The starting design is an antibody Fv set against the ClpS core domain-containing adaptor protein of a diatom (Coscinodiscophyceae).

Target sequence: MTLSAGPAVLDKPATKKEEKVDKEAKKESAGAKSKGWAVRLYNDPMNKREFVARCLTEVCGLNDGSAYQVMMAAHQFGRSVIGNYHLEMAELYRDQLTEHGLVVDMVPLDDE

Starting design: VH: QVQLVESGGGLIQPGGSLRLSCAASGFTFRGYDMSWVRQAPGKGLEWVSVINSGGRTYYADSVKGRFTISRDNSKNTLYLQMNSLRAEDTAVYYCARHAYSPFVLKYWGQGTLVTVSS VL: QSALTQPPSASGSPGQSVTISCTGTSSDVGNLNFVSWYQQHPGKAPKLMIYEVTERPSGVPDRFSGSKSGNTASLTVSGLQAEDEADYYCSSRGNSKGSIVFGGGTKLTVL

This is the structural model for those sequences.
């Protein structure tokens, strides 16, 4: 007798709630317009800290101090920015770091 | 509007080959990583393969050496070449577009059924 | 292999809250924030409900929320509605490069 999804039934309006901003949708909009990209390192307990720092120096050209700081920030906070690059370089570094077994992404830089 | 439409599924004998296609629209195809995910009848989801925006590929162990993922950015199309098919490859195959966030499959097609049977 | 364990079923009455667990290890759930949740109605493709443990994409009602404690991630559906009856899968980083691992799925029944 009762069918699924008959005429729309409007629930009594509740107090309007502020909707949370969808961070992924914001990044997609920025990516369509962006000329700069952040390459970010994620913490991954499968990788030893010394190995991570070495990958950053060898792939991205970070000096030892900067590579250590990036690696430790990812360890402490879960994620750290390796650097900001234009598209082609960001893609290269993201791909090369991934081939070494690191978890990385690249996201468009926000306008200020 | 993001759309992903799979095609190329069908009935095939064990040992045979089949090529799946996924036509993409509504987004800048070349900028996103793409995956295939399969689901055997009555079973759960199993990730099969990914090709990143730069063209690098990775595979589940169950399909390495038999399946090849590829993309043609000029045609906004993702492919899965499946060789040496086995009965356990029987599944609905979904095309999925990744988010920028790692390991996130944000948009899915409706799937195409591959049946591997005598 | 199968890295993520979910209960095979869960149930609740309309208006109540239900929590679905997803238990892994420190290397896929505990020390990483890559857990996602997907909803799948019969005959349909999965739909992303939660990513990065707690983030909700646009179009997903705020009664869906995610959390984790230790090696267990959780999806909570509050204000349960009939259309929430579906299969739910968690996912995370897999053991090999580029891979994604899914939980076995939980059939949520609305009584």
């Amino acid at each position: 007798m009762t069918l699924s999804a008959g005429p729309a039934v409007l629930d009594k309006p509740a107090t309007k709630k502020e909707e949370k901003v969808d961070k992924e949708a914001k990044k997609e909009s920025a990516g369509a317009k962006s000329k700069g990209w952040a390459v970010r390192l994620y913490n991954d307990p499968m990788n030893k800290r010394e190995f991570v720092a070495r990958c950053l120096t060898e792939v991205c050209g970070l000096n030892d101090g900067s590579a250590y700081q990036v690696m430790m920030a990812a360890h402490q906070f879960g994620r750290s920015v390796i650097g900001n690059y234009h598209l082609e370089m960001a893609e290269l570094y993201r791909d090369q770091l991934t081939e070494h077994g690191l978890v990385v992404d690249m996201v468009p830089l926000d306008d200020e | 509007q993001v759309q992903l439409v799979e095609s190329g599924g069908g009935l095939i004998q064990p040992g045979g080959s089949l090529r799946l296609s996924c036509a993409a629209s509504g987004f800048t195809f070349r900028g996103y990583d793409m995956s295939w995910v399969r689901q055997a009848p009555g079973k759960g989801l199993e990730w099969v393969s990914v090709i990143n925006s730069g063209g690098r590929t990775y595979y589940a162990d169950s399909v390495k050496g038999r399946f090849t993922i590829s993309r043609d950015n000029s045609k906004n199309t993702l492919y899965l070449q499946m060789n040496s098919l086995r009965a356990e490859d029987t599944a609905v195959y979904y095309c999925a577009r990744h988010a920028y966030s790692p390991f996130v499959l944000k948009y899915w097609g409706q799937g195409t059924l591959v049946t591997v049977s005598s | 292999q199968s890295a993520l364990t979910q209960p095979p079923s869960a149930s609740g009455s309309p208006g109540q809250s239900v929590t679905i667990s997803c238990t892994g290890t420190s290397s896929d759930v505990g020390n990483l924030n890559f857990v996602s949740w997907y909803q799948q109605h019969p005959g349909k493709a999965p739909k992303l409900m939660i990513y990065e443990v707690t983030e909700r994409p646009s179009g997903v009602p705020d009664r869906f929320s995610g959390s984790k404690s230790g090696n267990t991630a959780s999806l909570t559906v509050s204000g349960l509605q009939a259309e929430d009856e579906a299969d739910y899968y968690c996912s995370s980083r897999g053991n090999s490069k580029g891979s994604i691992v899914f939980g076995g799925g939980t059939k949520l029944t609305v009584l």

Numbering runs sequentially along each chain, not by an antibody scheme. Heavy-chain CDR-H2 lies against the target helix bearing Arg94, Asp95 and Glu99. CDR-H3 covers target Trp37, Tyr42 and Val103 and reaches Glu24 and Glu28, while the light chain meets target residues around Asp22 and Pro45. Every structure and outcome here is a prediction, with no measured affinity behind it.

Each step alters the parent sequence, the best design so far.

## Step 1: CDR-H2 and CDR-H3

Q: Heavy-chain Tyr58 contacts target Thr98 and Glu99, Ser101 hydrogen-bonds to target Glu24, and Pro102 rests on target Tyr42, Val103 and Asp105. What does Tyr58Lys/Ser101Ile/Pro102Gly do?

A: It brings a large predicted loss, with no reliable pose. Isoleucine lacks serine's hydroxyl and glycine loosens the loop, so either could contribute.

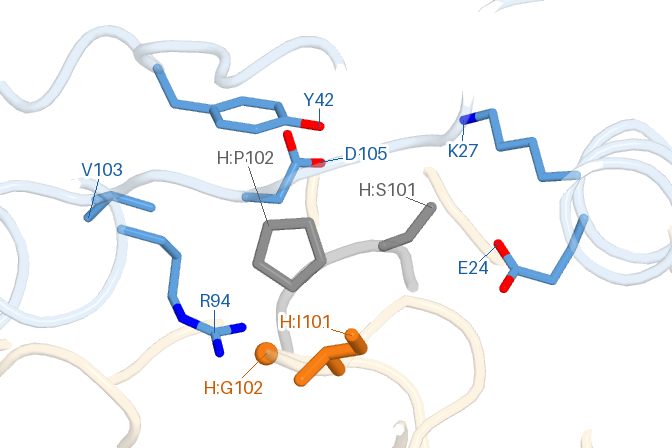
Heavy-chain Ser101Ile/Pro102Gly near target Glu24 and Tyr42, with old side chains gray, new ones orange and target residues blue. Dashes in these pictures mark polar contacts in a single prediction; some don't hold up in repeat predictions, and the text doesn't count them.

## Step 2: Two tryptophans

Q: Heavy-chain Tyr100 packs against target Lys27, Glu28, Trp37 and Pro108, and light-chain Glu52 grazes target Tyr42 and Arg79. How does heavy-chain Tyr100Trp/Pro102Trp with light-chain Glu52Thr fare?

A: It comes out far behind in the prediction, without a dependable placement. Two bulky rings may crowd the loop.

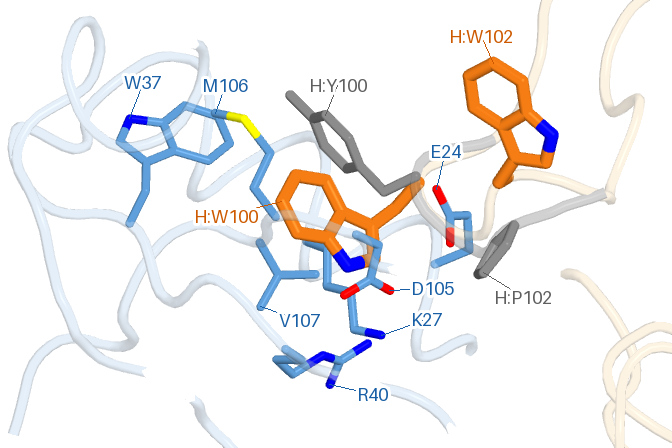
Heavy-chain Tyr100Trp/Pro102Trp near target Trp37 and Asp105.

## Step 3: Heavy-chain position 54

Q: Heavy-chain Gly54 only brushes target Arg94 and Asp95. What follows from Gly54Ser?

A: A large predicted gain makes this the parent sequence. Ser54 packs against target Glu91 and hydrogen-bonds to Asp95, although heavy-chain Arg56 loses its packing on target Glu99. A small hydroxyl apparently suits this acidic helix face.

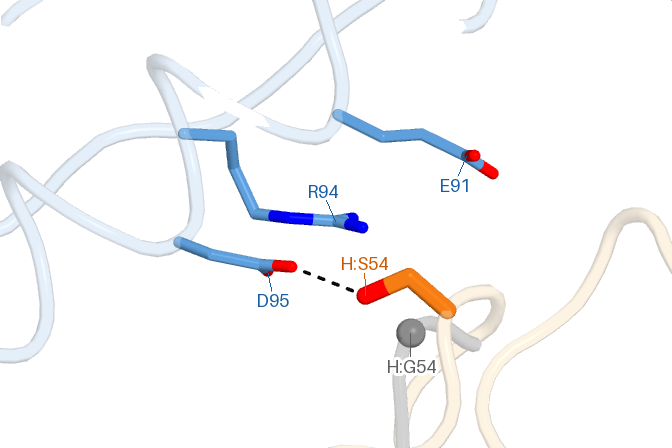
Heavy-chain Gly54Ser beside target Glu91, Arg94 and Asp95.

## Step 4: Three loops

Q: Heavy-chain Asn52 hydrogen-bonds to target Asp95, Tyr100 lies on target Trp37, and light-chain Asn31 touches target Pro45. What about heavy-chain Asn52Tyr/Tyr100Arg with light-chain Asn31Tyr?

A: The predicted loss is large, and no trustworthy pose remains to show which change matters.

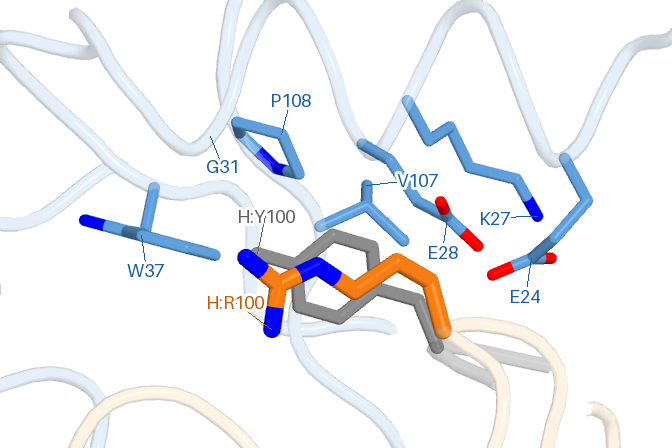
Heavy-chain Tyr100Arg near target Glu28, Trp37 and Pro108.

## Step 5: Heavy-chain position 100

Q: Heavy-chain Tyr100 spans target Lys27, Glu28, Trp37 and Pro108. What does Tyr100Arg do alone?

A: It too falls far behind in the prediction, its placement uncertain. In this parent sequence, the ring probably helps hold those target segments together.

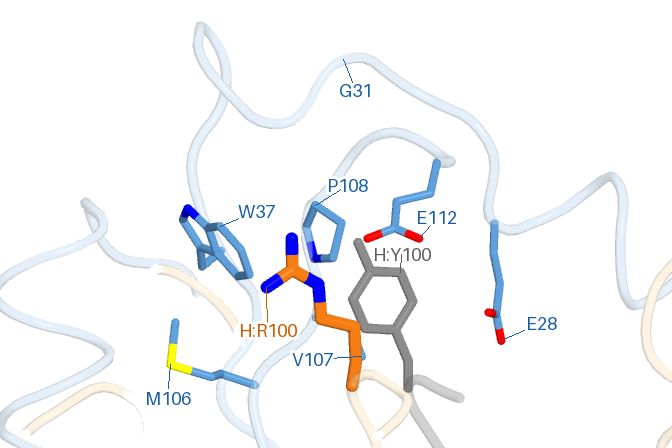
Heavy-chain Tyr100Arg near target Trp37, Val107 and Pro108.

## Step 6: Adjacent arginines

Q: Next to heavy-chain Tyr100, Ser101 bonds to target Glu24 and Lys27. How does Tyr100Arg/Ser101Arg fare with light-chain Asn31Tyr, near target Pro45?

A: The result is a large predicted loss. With no convincing pose, contacts cannot explain it.

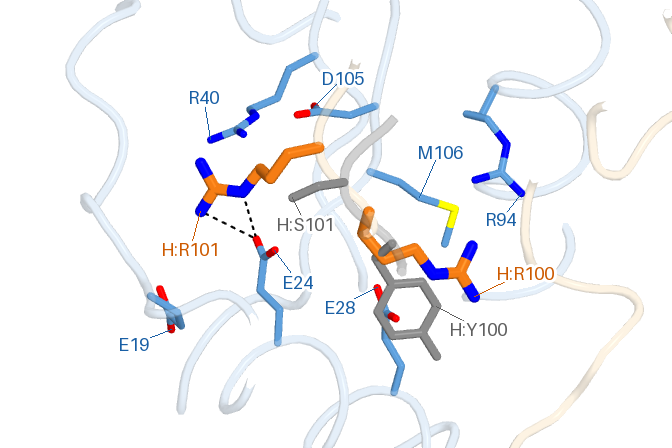
Heavy-chain Tyr100Arg/Ser101Arg near target Glu24, Arg40 and Asp105.

## Step 7: Rim charges

Q: Heavy-chain Arg30 pairs with target Glu91, Tyr107 grazes target Glu28, and light-chain Ser58 hydrogen-bonds to target Asp22. What comes of heavy-chain Arg30Tyr/Tyr107Arg with light-chain Ser58Asp?

A: The design shifts and comes out far behind in the prediction. Neither new heavy-chain residue holds a contact, and light-chain Asp58 sits near target Asp22. The missing salt bridge and this repulsion plausibly both hurt.

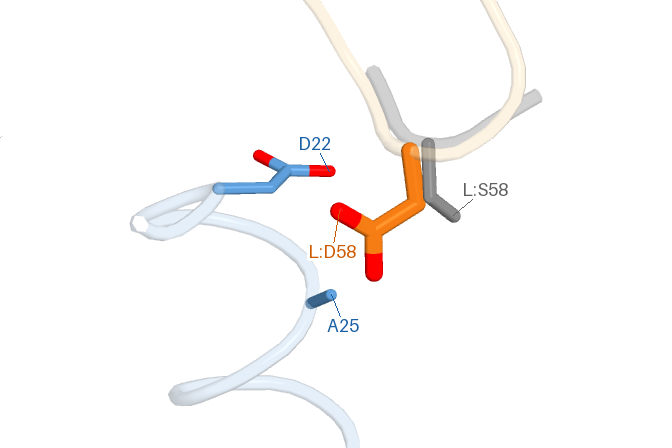
Light-chain Ser58Asp near target Asp22 and Ala25.

## Step 8: Glutamate partners

Q: Heavy-chain Tyr58, Ser101 and Lys106 engage target Glu99, Glu24 and Glu28, respectively. What does Tyr58Arg/Ser101Thr/Lys106Asn do?

A: It gives a large predicted loss. Arg58 forms a salt bridge with target Glu99, but Thr101 only skims target Asp105 and Asn106 disengages. The shifted pose also weakens the hold on target Glu91, and these losses likely outweigh the new bridge.

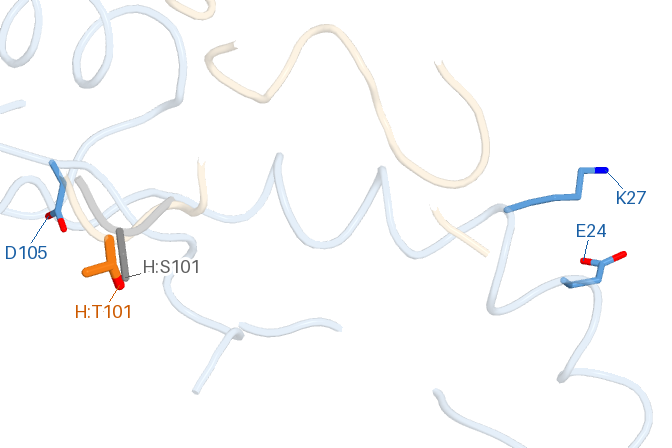
Heavy-chain Ser101Thr near target Glu24, Lys27 and Asp105.

## Step 9: Two arginines and a serine

Q: Heavy-chain Arg97 pairs with target Glu28, while light-chain Ser27 and Arg56 lie against target Met46 and Lys20. How does heavy-chain Arg97Gly with light-chain Ser27Asp/Arg56Asn fare?

A: It comes out behind in the prediction, in a different pose. Of the new residues, only Asp27 touches the target, faintly, at Met46. Relieving repulsion from target Lys20 apparently cannot repay the lost contacts.

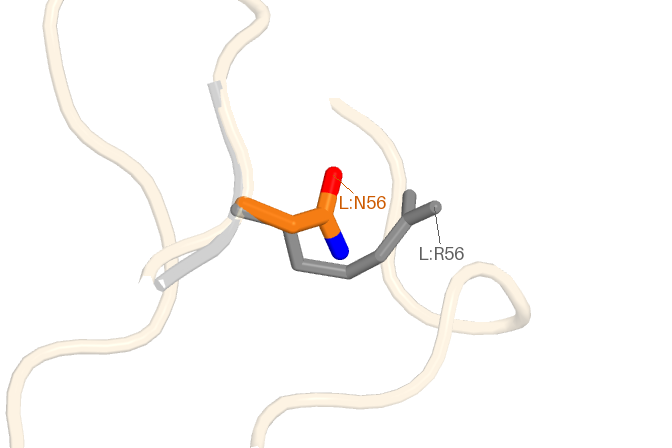
Light-chain Arg56Asn, with no target residue close enough to draw.

## Step 10: CDR-L2 and CDR-L3

Q: Light-chain Pro57 grazes target Asp22, Ser58 bonds to it, and Arg93 contacts target Asp44 and Val103. What follows from Pro57Ala/Ser58Glu/Arg93Tyr?

A: A large predicted loss follows, with no credible pose. Tyrosine cannot keep the salt bridge to target Asp44, and glutamate may repel target Asp22.

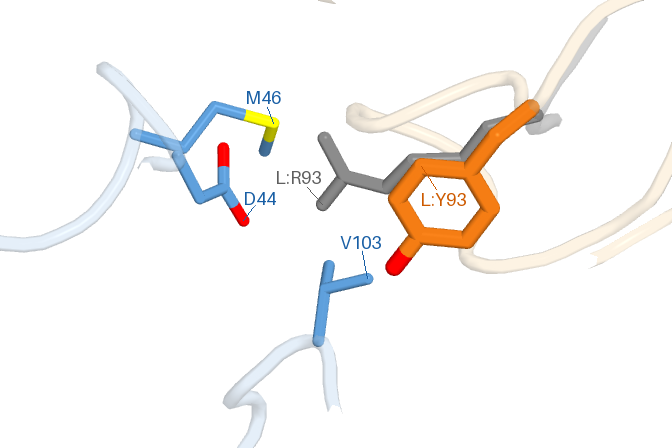
Light-chain Arg93Tyr near target Asp44, Met46 and Val103.

## Step 11: Around target Tyr42

Q: Heavy-chain Ser101 bonds to target Glu24, light-chain Leu32 skims target Asn43 to Pro45, and light-chain Phe34 covers target Tyr42 and Val103. What about heavy-chain Ser101Thr with light-chain Leu32Val/Phe34Ser?

A: This falls far behind in the prediction. The pose moves, Thr101 and Val32 make only glancing contacts, and Ser34 keeps none. Serine probably leaves the hydrophobic patch poorly covered.

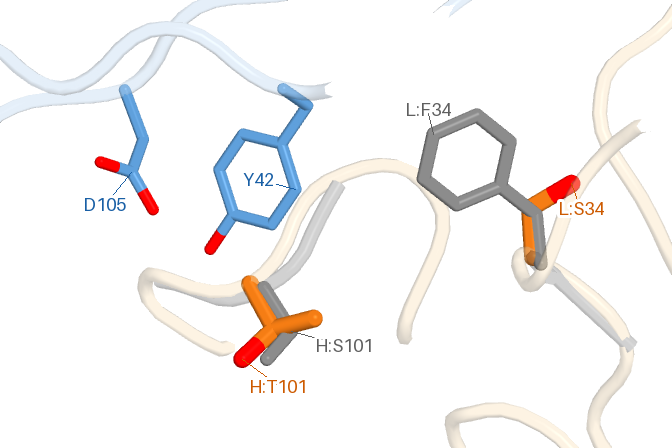
Heavy-chain Ser101Thr and light-chain Phe34Ser with target Tyr42 and Asp105.

## Step 12: Two lysines

Q: Heavy-chain Tyr32 rests on target Glu28, Ser54 engages target Glu91 and Asp95, and light-chain Pro57 grazes target Asp22. What does heavy-chain Tyr32Lys/Ser54Lys with light-chain Pro57Ile do?

A: The predicted loss is large and the placement unreliable. Despite its complementary charge, lysine may be too long for position 54.

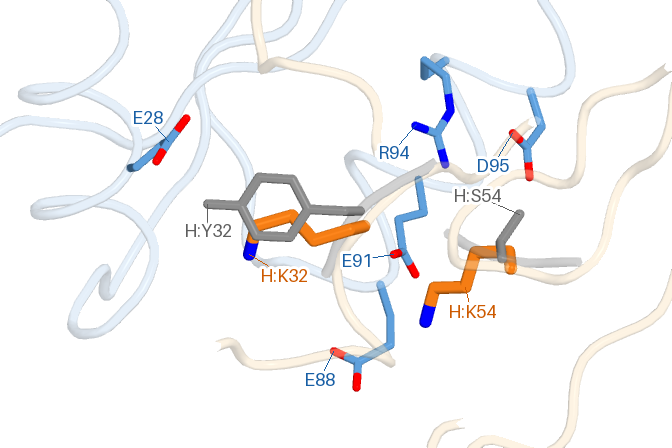
Heavy-chain Ser54Lys/Tyr32Lys near target Glu28, Glu91 and Asp95.

## Step 13: CDR-H3 and CDR-L1

Q: Heavy-chain Tyr100 and Ser101 both bond to target Glu24, while light-chain Ser26 has no stable contact. How does heavy-chain Tyr100Arg/Ser101Arg with light-chain Ser26Tyr fare?

A: It comes out ahead in the prediction and becomes the parent sequence. The pose shifts, giving up contacts with target Glu24 and Glu28. Arg100 packs against target Trp37, Val107 and Pro108, and its backbone bonds to target Arg40.

Yet Arg101 sits near the like-charged target Arg40 and Arg79, and Tyr26 makes no lasting contact. The contacts do not explain the contrast with step 6, so credit belongs to the combination.

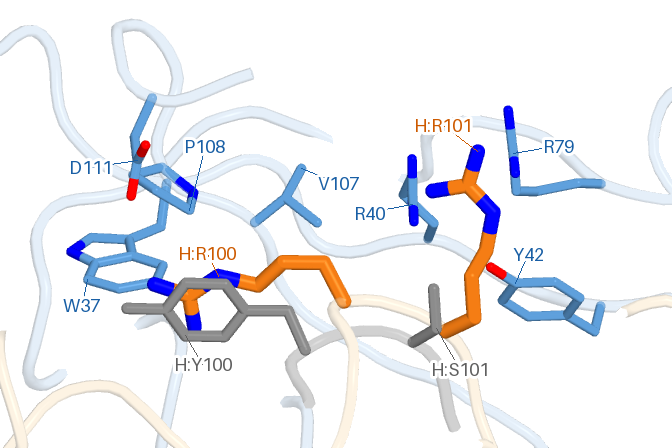
Heavy-chain Tyr100Arg/Ser101Arg with target Trp37, Arg40, Arg79 and Pro108.

## Step 14: Larger side chains

Q: Heavy-chain Gly31 grazes target Trp37, Asn52 contacts target Arg94 and Asp95, and light-chain Asn31 is now free. What comes of heavy-chain Gly31Leu/Asn52Tyr with light-chain Asn31Tyr?

A: The prediction is about level, so the parent sequence stays. Leu31 packs against target Trp37 and Leu87, Tyr52 against Arg94, and Tyr31 against Asn43 and Pro45. Heavy-chain Asp33 gains a salt bridge to target Arg94, but lost hydrogen bonds to target Arg94 and Asp95 may offset these additions.

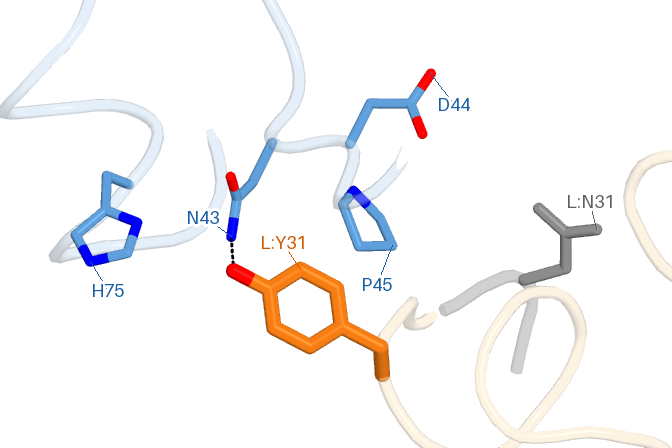
Light-chain Asn31Tyr beside target Asn43 and Pro45.

## Step 15: Three free positions

Q: Heavy-chain Lys106 and light-chain Asn31 and Pro57 now lack stable contacts. What does heavy-chain Lys106Glu with light-chain Asn31Tyr/Pro57Ala do?

A: It yields a predicted loss. Tyr31 again engages target Asn43 and Pro45, the Asp33 bridge reappears, and the other two stay unengaged. The contacts leave this loss unexplained.

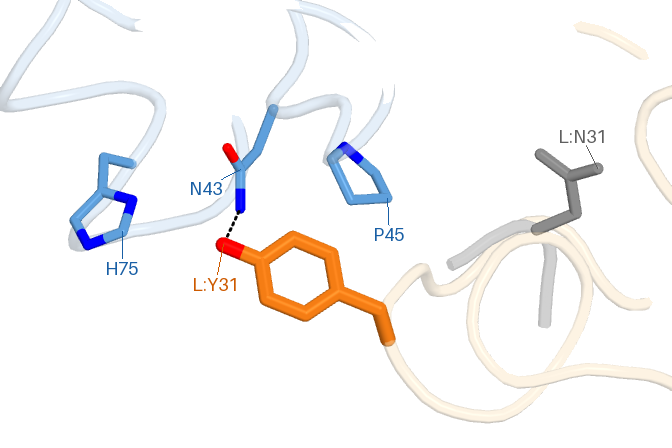
Light-chain Asn31Tyr near target Asn43, Pro45 and His75.

## Step 16: The CDR-H3 tip

Q: Heavy-chain Arg100 contacts target Trp37 and Arg40, Pro102 covers target Tyr42 and Val103, and light-chain Asn33 skims target Asn43 and Pro45. What about heavy-chain Arg100Thr/Pro102Leu with light-chain Asn33Ser?

A: It lands far behind in the prediction. Thr100 keeps only target Val107 and Pro108, Leu102 trades target Val103 for Val104, and Ser33 disengages. Heavy-chain Phe103 also leaves target Val103, suggesting that the loop sits less snugly.

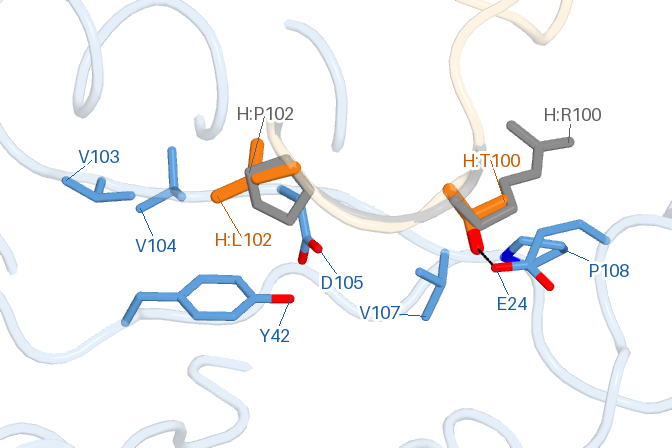
Heavy-chain Arg100Thr/Pro102Leu with target Tyr42, Val103 and Pro108.

## Step 17: CDR-H2 and the light chain

Q: Heavy-chain Asn52 contacts target Arg94 and Asp95, while light-chain Gly30 and Ser96 are unengaged. How does heavy-chain Asn52Tyr with light-chain Gly30Arg/Ser96Gly fare?

A: A predicted gain makes it the parent sequence. Tyr52 packs against target Arg94, light-chain Arg30 reaches target Met46, and Gly96 stays free. Heavy-chain Asp33 pairs with target Arg94, and Ser54 adds a backbone bond to target Glu91. The broader contact may help, though no change is isolated.

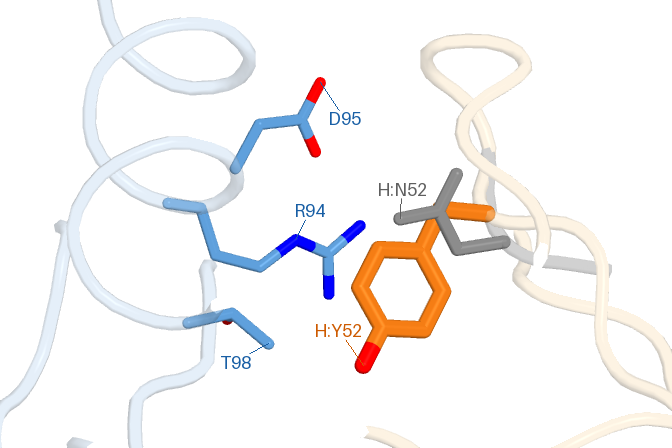
Heavy-chain Asn52Tyr beside target Arg94, Asp95 and Thr98.

## What the target asks for

The best design carries heavy-chain Asn52Tyr/Gly54Ser/Tyr100Arg/Ser101Arg and light-chain Ser26Tyr/Gly30Arg/Ser96Gly. It comes out far ahead of the start in the prediction, with a confidently modelled interface.

Final design: VH: QVQLVESGGGLIQPGGSLRLSCAASGFTFRGYDMSWVRQAPGKGLEWVSVIYSSGRTYYADSVKGRFTISRDNSKNTLYLQMNSLRAEDTAVYYCARHARRPFVLKYWGQGTLVTVSS VL: QSALTQPPSASGSPGQSVTISCTGTYSDVRNLNFVSWYQQHPGKAPKLMIYEVTERPSGVPDRFSGSKSGNTASLTVSGLQAEDEADYYCSSRGNGKGSIVFGGGTKLTVL

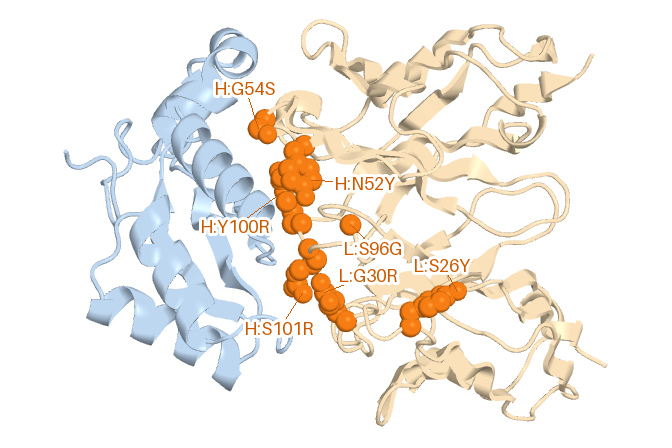
The final complex, target pale blue and binder pale orange, with changed side chains as orange spheres.

Along the target helix, the predictions favor a small hydroxyl at heavy-chain 54 for target Glu91 and Asp95, the only gain traced to a single change. Heavy-chain Arg30, Asp33 and Arg56 supply opposite charges for target Glu91, Arg94 and Glu99, with Tyr52 and Tyr58 packing alongside.

On target Tyr42 and Val103, they favor rings: heavy-chain Pro102 and Phe103, and light-chain Phe34. Target Trp37 and Pro108 suit a large side chain at heavy-chain 100, though arginine helps only in one combination. Light-chain Arg93 and Lys97 pair with target Asp44 and Glu99.

The predictions disfavor combinations that replace heavy-chain Pro102, shrink light-chain Phe34, remove the arginines facing target Glu91 or Asp44, or put an acid beside target Asp22. Extra contacts alone do not ensure a predicted gain.